Engineer: A helical lysine, surrounded by loops from both antibody chains, marks this site on a Paenibacillus sigma24 family protein.

The target sequence is: MNGVADRTIELLRPVEVLCYQVAYYLLGNAADAAAASEEALLAMYRKPCLKSLTEEELHRLAKDTAIRCSLSRAKAIKIEQDQSSLQRL

The starting antibody Fv is: VH: EVQLVQSGAEVKKPGESLKISCKGSGYTVDYVNIGWVRQMPGKGLEWMGMILLQLSDAYYSEKFKVQVTISADKSISTAYLQWSSLKASDTAMYYCARNDVKTQIGLEYWGQGTLVTVSS VL: DIVMTQTPLSLSVTPGQPASISCRSSQSLLFSKGNSFLHWYLQKPGQSPQLLIYEASRRASGVPDRFSGSGSGTDFTLKISRVEAEDVGVYYCMQDIDFPFTFGQGTKVEIK

The two are predicted to dock like this:
Amino acid sequence: MNGVADRTIELLRPVEVLCYQVAYYLLGNAADAAAASEEALLAMYRKPCLKSLTEEELHRLAKDTAIRCSLSRAKAIKIEQDQSSLQRL
Amino acid sequence: EVQLVQSGAEVKKPGESLKISCKGSGYTVDYVNIGWVRQMPGKGLEWMGMILLQLSDAYYSEKFKVQVTISADKSISTAYLQWSSLKASDTAMYYCARNDVKTQIGLEYWGQGTLVTVSS
Amino acid sequence: DIVMTQTPLSLSVTPGQPASISCRSSQSLLFSKGNSFLHWYLQKPGQSPQLLIYEASRRASGVPDRFSGSGSGTDFTLKISRVEAEDVGVYYCMQDIDFPFTFGQGTKVEIK
């Protein structure tokens, strides 16, 4: 009934490790990298026309998306650190 | 402290290649992005793209994507901006600027600029 | 691309008088908890740009307190409470919430 694999999920499997590796290089720890890479894969899942991309185009999109999500998460981390520093003053 | 030192001014002819550099000091390459900003004579600032030094991966503004190549050599903390065939319209001042993932203060440190003059 | 629109594009000010520069973005620059990723730069004649204000309202190190930034989301203002001769130059807003990063057109500030 729900046993048919989603084709979009199958298209994204080859780039899951890439998204995590990009996020890890930018964020420096596993927890943040996992969160950012999951956000990246979700963002890509929602994009139209993934099926029309070549392997190289998909790889580029995955890297770009992982970068965007990692930098967004870095902003969130900075804001949390700033708030913690202010509270300790 | 943090410094970005760019290569010297260039006078070139159309069709020639060029690679200009931006050498950083006072920081590690971890979590550092180097952006390139063009300023045509008498005009405003235009963000061309950025290299994420940790990944050696460049992200371009669409306008500049096919016009230039952004690269880096992490071992010497140096970013590059490169043309395969210069045009007279490439005459401009080119700045590098540092974006730090950890601080998120935008483009906090700027190089001194490299003037590129392309004339027939 | 997020379009950044500055007004005015040129401003002539009597020394000691206030100045105000507007920057509007085509998309919200607001990040969670009310932080806006909008920055202001000054390019003095013959110099590289320098950061004045980050995150809409935070003064960079060494920036005099006559400079203040305000605004959130899509509408931002840079104010100079008393313009001095050393404030001459071109002021730019810039966003770094998303790629590509984009600048406003610049506002040239001159002394009358």

Analyst: That is target Lys75. Every structure and outcome here is computed from modelled complexes, and none is measured. Binder residues carry HC or LC for heavy or light chain, numbered sequentially along each; all others are the target's.

Engineer: Do methionine in place of HC Gln54 and aspartate in place of LC Phe37 improve complementarity?

Analyst: No, predicted binding worsens. The glutamine lies against Tyr25 and the phenylalanine against Lys75 and Ile79. The variant has no reliable pose, so neither swap can be singled out. The start remains the incumbent, which changes only when a trial beats it.

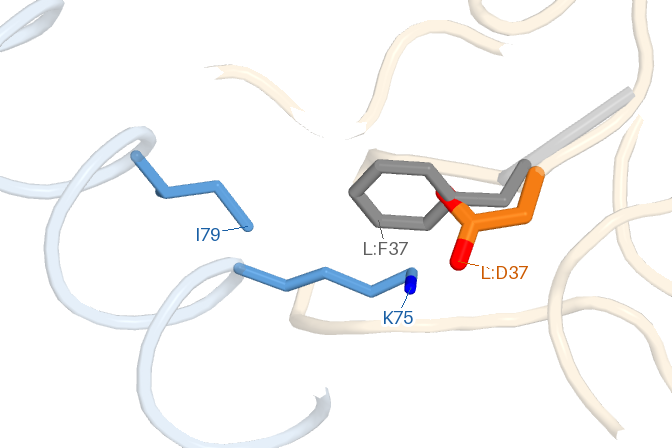
Aspartate (orange) in place of LC Phe37 (gray), overlaid on the earlier pose, with target Lys75 and Ile79 (blue). Each close-up shows one of several predicted models, with close polar atoms joined by dashes; the text follows the consensus of the predictions, so the two can differ.

Engineer: Is the binder stronger or weaker with leucine in place of LC Phe99?

Analyst: Far stronger, as modelled, and the swap is kept. Phenylalanine touches Ile67, Arg68 and Leu71, with a backbone hydrogen bond to Arg68. Leucine here touches only Leu71, and HC Leu55 leaves Leu26. The contacts don't explain the gain; perhaps a compact aliphatic group fits this helix better.

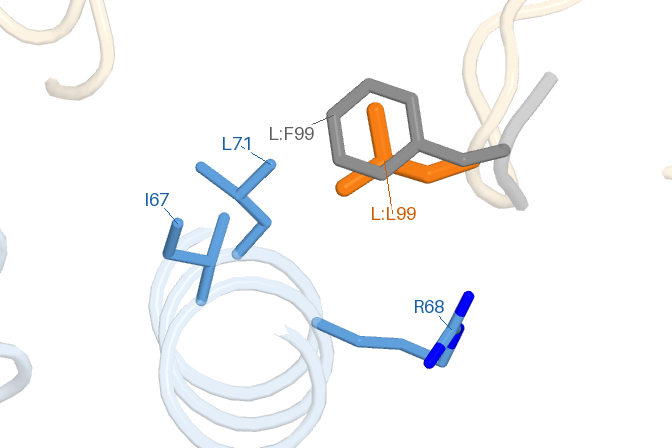
Leucine in place of LC Phe99, with target Ile67, Arg68 and Leu71.

Engineer: Does asparagine in place of HC Asp57 retain, exceed or fall short of the incumbent's binding?

Analyst: It falls short in the prediction. Asparagine still touches Lys63 but loses the salt bridge, and LC Glu55 loses its bridge to Lys78, while Tyr25 gains contacts. Which change matters is unclear.

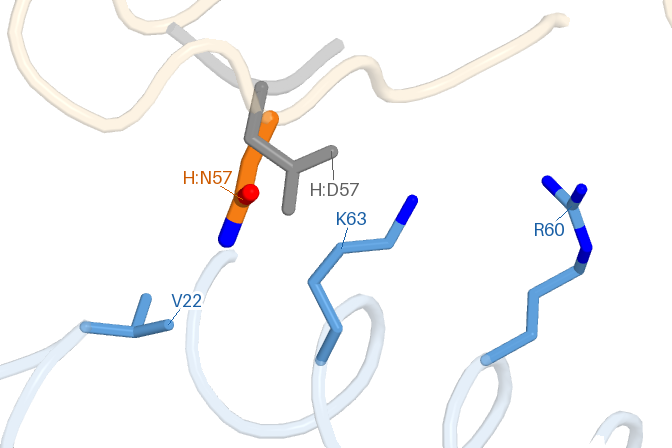
Asparagine in place of HC Asp57, with target Val22, Arg60 and Lys63.

Engineer: By your best estimate, does methionine in place of LC Phe31 strengthen, weaken or preserve binding?

Analyst: Preserves it, by this estimate. Methionine gives up Ser72 but still covers Lys75, Ala76 and Ile79, and LC Lys33 gains a salt bridge to Glu80. A flexible hydrophobic chain seems able to stand in for the ring.

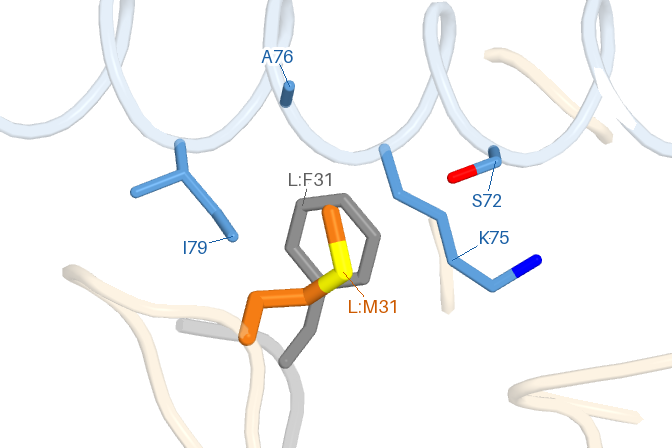
Methionine in place of LC Phe31, with target Ser72, Lys75, Ala76 and Ile79.

Engineer: Does histidine in place of LC Leu99 improve the fit?

Analyst: No, predicted binding worsens sharply. Leucine rests on Leu71, whereas the histidine variant cannot be placed with confidence. A polar ring probably suits that hydrophobic spot poorly.

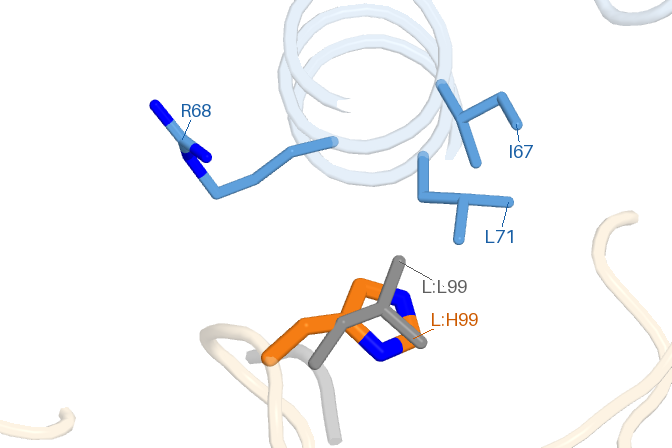
Histidine in place of LC Leu99, with target Ile67, Arg68 and Leu71.

Engineer: Does lysine in place of HC Tyr31 make a stronger or weaker binder?

Analyst: Neither, it is predicted to be about on par. Tyrosine lies against Leu26 and Gly28, while lysine only grazes Tyr25 through Gly28. Elsewhere, LC Leu99 picks up Arg68. The ring appears dispensable.

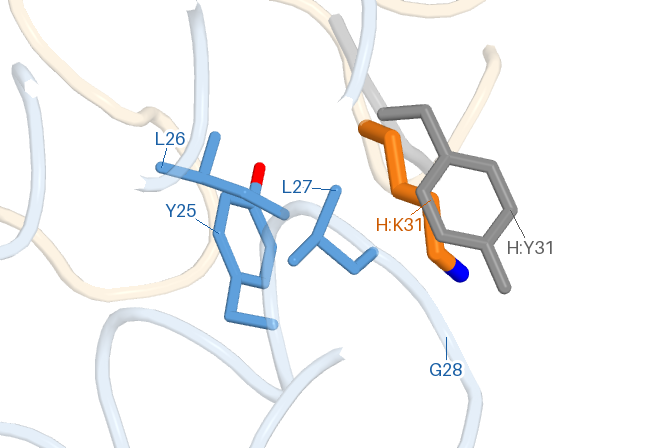
Lysine in place of HC Tyr31, with target Tyr25 through Gly28.

Engineer: With isoleucine in place of HC Tyr59 and asparagine in place of LC Leu99, does binding match, exceed or trail the incumbent's?

Analyst: It trails far behind, as computed. HC position 59 trades Asp64 contact and an Arg68 hydrogen bond for Ile67. Asparagine hardly reaches Leu71, and the Lys78 salt bridge disappears. Lost hydrophobic contact at Leu71 would fit the histidine result, but either swap could contribute.

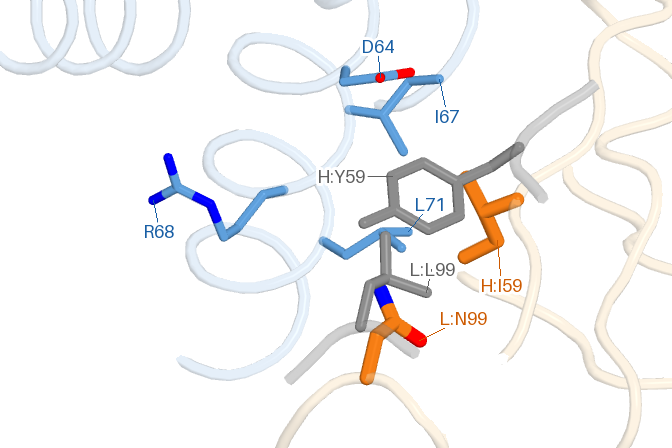
Isoleucine in place of HC Tyr59 and asparagine in place of LC Leu99, with target Asp64, Ile67, Arg68 and Leu71.

Engineer: What is your estimate for tyrosine in place of LC Asn35?

Analyst: It strengthens predicted binding and joins the incumbent. Asparagine has no consistent contact at this stage. Tyrosine reaches Lys78 and Ile79 and hydrogen-bonds to Asp82, although HC Gln104 leaves Lys78. A long ring with a polar tip plausibly suits this mix of nonpolar surface and charge.

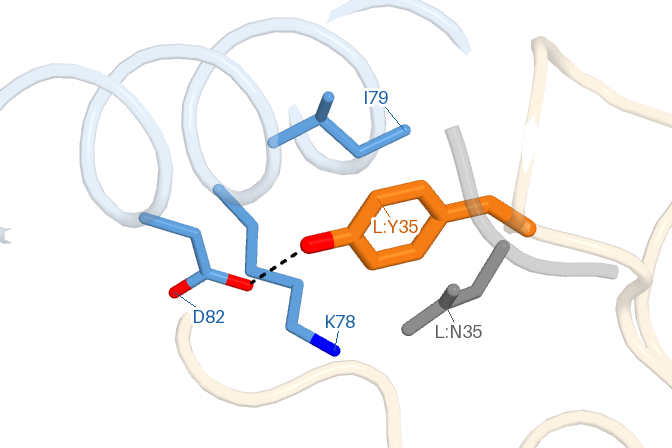
Tyrosine in place of LC Asn35, with target Lys78, Ile79 and Asp82.

Engineer: Do leucine in place of HC Ala58 and threonine in place of LC Asp96 improve complementarity?

Analyst: No, modelled binding worsens. Alanine skims Lys63, while leucine meets Ile67. Threonine keeps the backbone hydrogen bond to Lys75, but HC Gln104 loses its own bond there. Removing negative charge near that lysine may hurt, though this trial cannot separate the swaps.

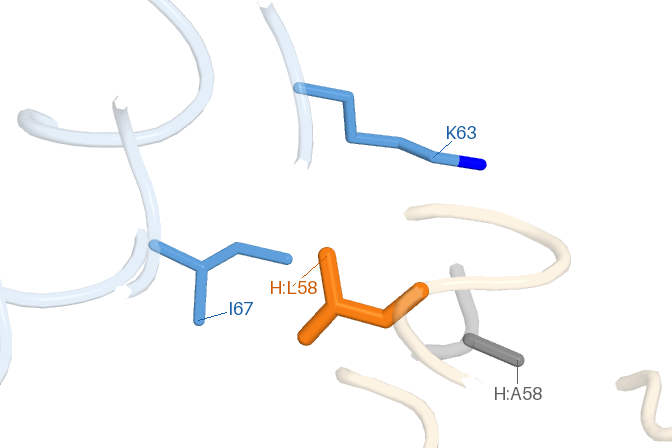
Leucine in place of HC Ala58, with target Lys63 and Ile67.

Engineer: Is the variant with leucine in place of HC Asp57 stronger or weaker?

Analyst: Neither, by prediction. Leucine stays against Lys63 without the salt bridge, and HC Leu52 gains Tyr25. The charge therefore looks optional, and its loss alone cannot explain asparagine's result here.

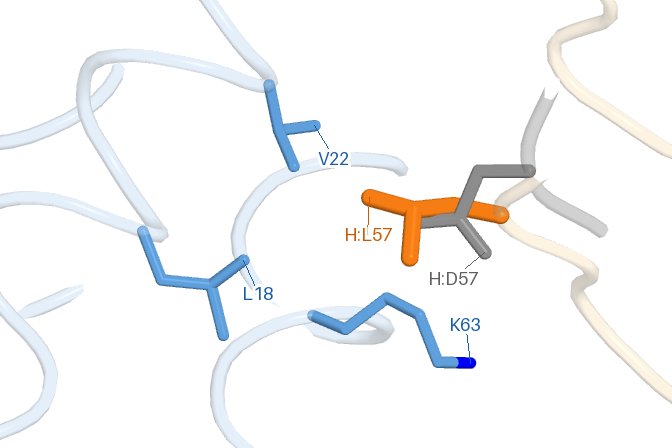
Leucine in place of HC Asp57, with target Leu18, Val22 and Lys63.

Engineer: On this incumbent, does lysine in place of HC Tyr31 retain, raise or lower binding?

Analyst: Retains it, as modelled. Contact with Leu26 and Gly28 again becomes glancing. HC Val32 and HC Gln54 gain backbone hydrogen bonds to Tyr25, while HC Asp57 loses its salt bridge. The changes may offset each other.

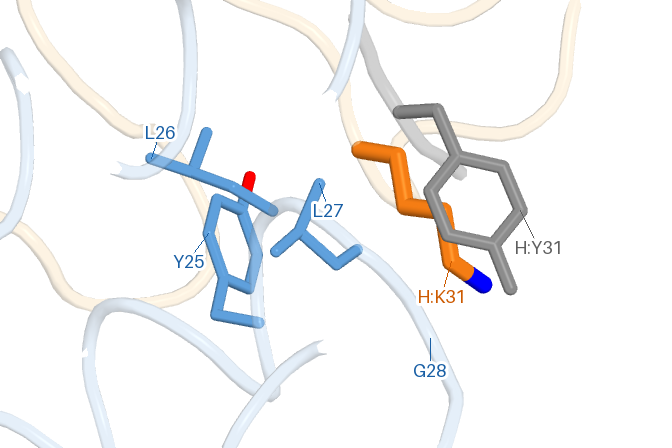
Lysine in place of HC Tyr31, with target Tyr25 through Gly28.

Engineer: Would you expect threonine in place of LC Phe37 to strengthen, weaken or preserve binding?

Analyst: Weaken it, by this estimate. Both residues touch Lys75, and LC Asp96 even gains a salt bridge there, but HC contacts with Tyr25, Gly28 and Ala74 go. The ring's bulk may help seat the wider interface.

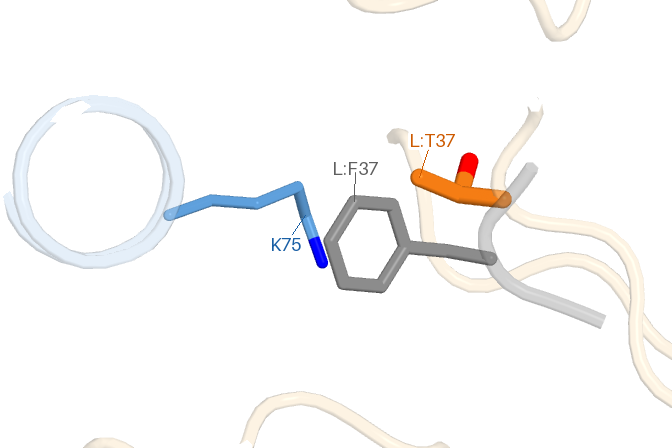
Threonine in place of LC Phe37, with target Lys75.

Engineer: Does isoleucine in place of LC Phe31 improve the fit?

Analyst: No, predicted binding is about unchanged. Isoleucine keeps Lys75 and Ile79 but drops Ser72 and Ala76, and hydrogen bonds to Arg68 lapse elsewhere. As with methionine, partial hydrophobic cover seems enough.

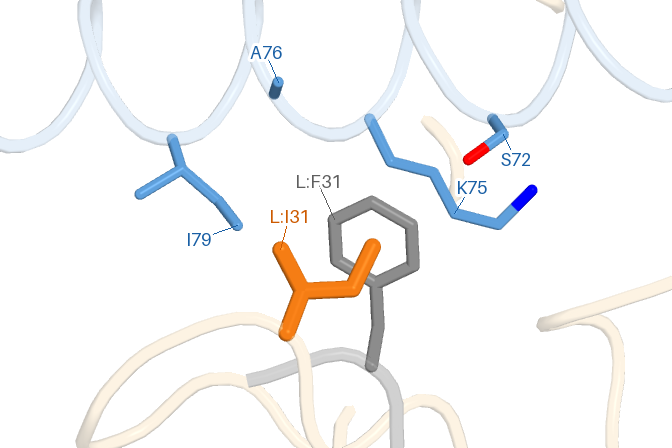
Isoleucine in place of LC Phe31, with target Ser72, Lys75, Ala76 and Ile79.

Engineer: Is binding stronger or weaker with lysine in place of HC Tyr31 plus leucine in place of HC Asn99?

Analyst: Stronger in the prediction, and both carry forward. HC position 31 moves from Leu26 and Gly28 onto Tyr25, which also gains hydrogen bonds from HC Asn33 and through the backbone with HC Val32. Leucine just brushes Leu71, where asparagine has no lasting contact. Since lysine alone is neutral, leucine or the pairing probably matters, perhaps by adjusting the loops.

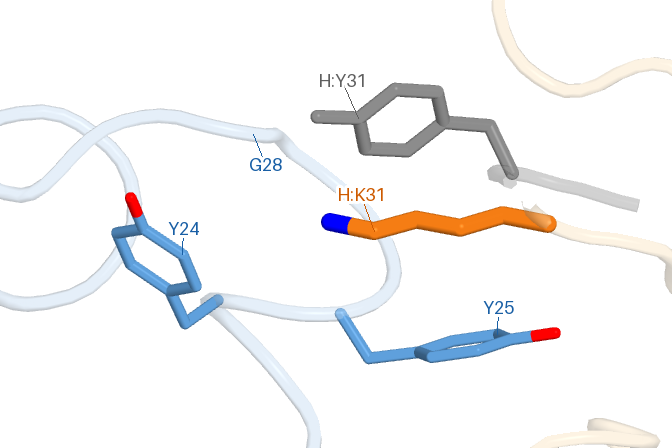
Lysine in place of HC Tyr31, with the old binder overlaid on the new pose beside target Tyr24, Tyr25 and Gly28.

Engineer: Do glutamine in place of HC Lys102 and tyrosine in place of LC Glu55 match, exceed or fall short of the incumbent?

Analyst: They match its computed binding. HC position 102 exchanges a faint Lys78 contact for a hydrogen bond to the Leu26 backbone. Tyrosine forfeits glutamate's salt bridge and only skims Lys78. New contacts between HC Gln104 and Leu71 may help compensate.

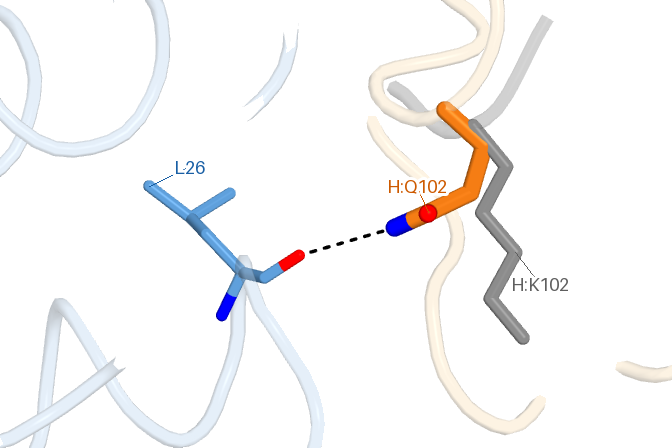
Glutamine in place of HC Lys102, with target Leu26.

Engineer: What is your best estimate for aspartate in place of HC Ala58?

Analyst: It preserves predicted binding. The backbone hydrogen bond shifts from Lys63 to Arg60, and aspartate forms salt bridges with both. Such pairs may only repay the cost of shedding water.

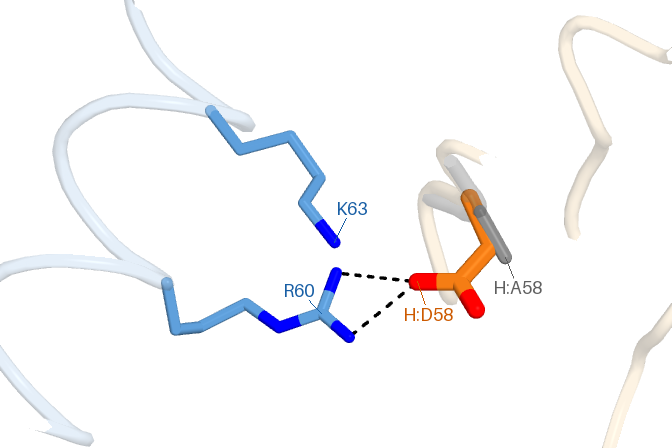
Aspartate in place of HC Ala58, with target Arg60 and Lys63.

Engineer: Does glutamate in place of LC Asp98 improve complementarity?

Analyst: No, modelled binding stays about level. Aspartate pairs with Arg68, whereas the longer glutamate finds no stable partner, and HC Tyr59 settles against that arginine. This bridge also seems expendable.

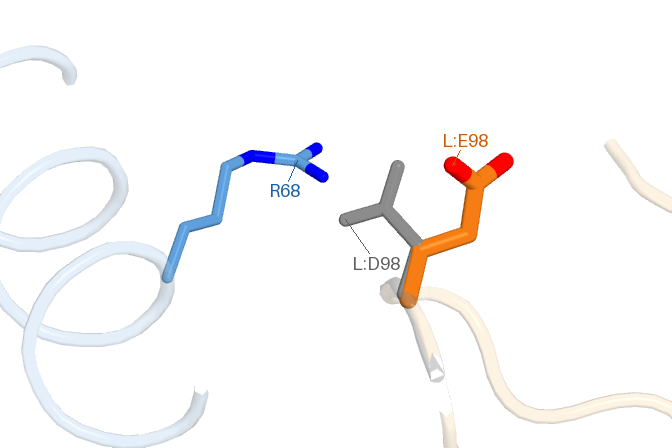
Glutamate in place of LC Asp98, with target Arg68.

Engineer: Is the binder stronger or weaker with phenylalanine in place of HC Asn33 and tyrosine in place of HC Gln104?

Analyst: Neither, as predicted. Phenylalanine replaces a Tyr25 hydrogen bond with packing against Leu26 and Ile67. Tyrosine keeps the Lys75 contact and hydrogen bond, exchanging Lys78 for Leu71. Other Tyr25 contacts vanish, possibly cancelling any gain.

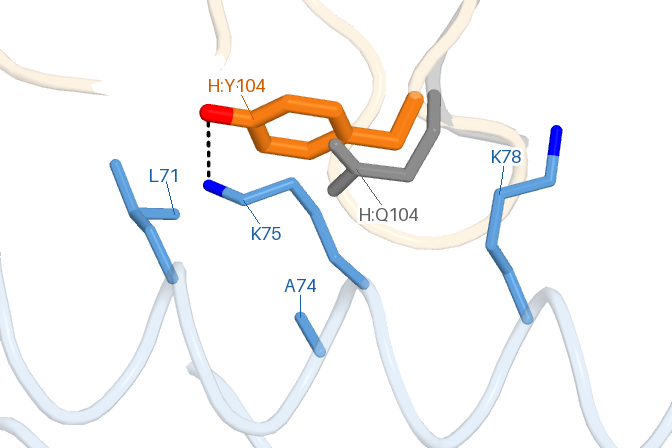
Tyrosine in place of HC Gln104, with target Leu71, Ala74, Lys75 and Lys78.

Engineer: Which design is best overall?

Analyst: The one carrying HC Lys31, HC Leu99, LC Tyr35 and LC Leu99. It is predicted to bind far better than the start, with a confidently modelled interface.

Its sequence is: VH: EVQLVQSGAEVKKPGESLKISCKGSGYTVDKVNIGWVRQMPGKGLEWMGMILLQLSDAYYSEKFKVQVTISADKSISTAYLQWSSLKASDTAMYYCARLDVKTQIGLEYWGQGTLVTVSS VL: DIVMTQTPLSLSVTPGQPASISCRSSQSLLFSKGYSFLHWYLQKPGQSPQLLIYEASRRASGVPDRFSGSGSGTDFTLKISRVEAEDVGVYYCMQDIDLPFTFGQGTKVEIK

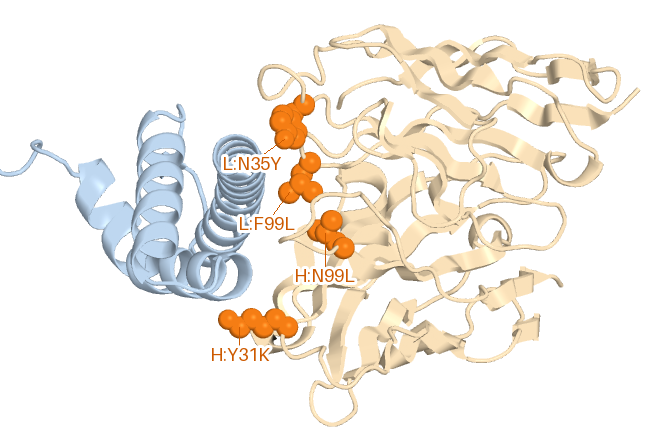
The final complex, with the target pale blue, the binder pale orange and side chains that differ from the start as orange spheres.

Engineer: What does this target want from a binder?

Analyst: The predictions favor leucine at LC position 99, which in the final model meets Ile67, Arg68 and Leu71, and tyrosine at LC position 35, spanning Ile79 and Asp82. Around Lys75, they favor keeping LC Phe37, a hydrophobic side chain at LC position 31 and a hydrogen-bonding one at HC position 104. HC Lys31 with HC Leu99 is favored too, apparently through packing and hydrogen bonds around Tyr25.

They argue against phenylalanine, histidine and probably asparagine at LC position 99, small polar residues at LC position 37, and asparagine at HC position 57. Adding or removing salt bridges often changes little, so well-fitted packing looks the better priority.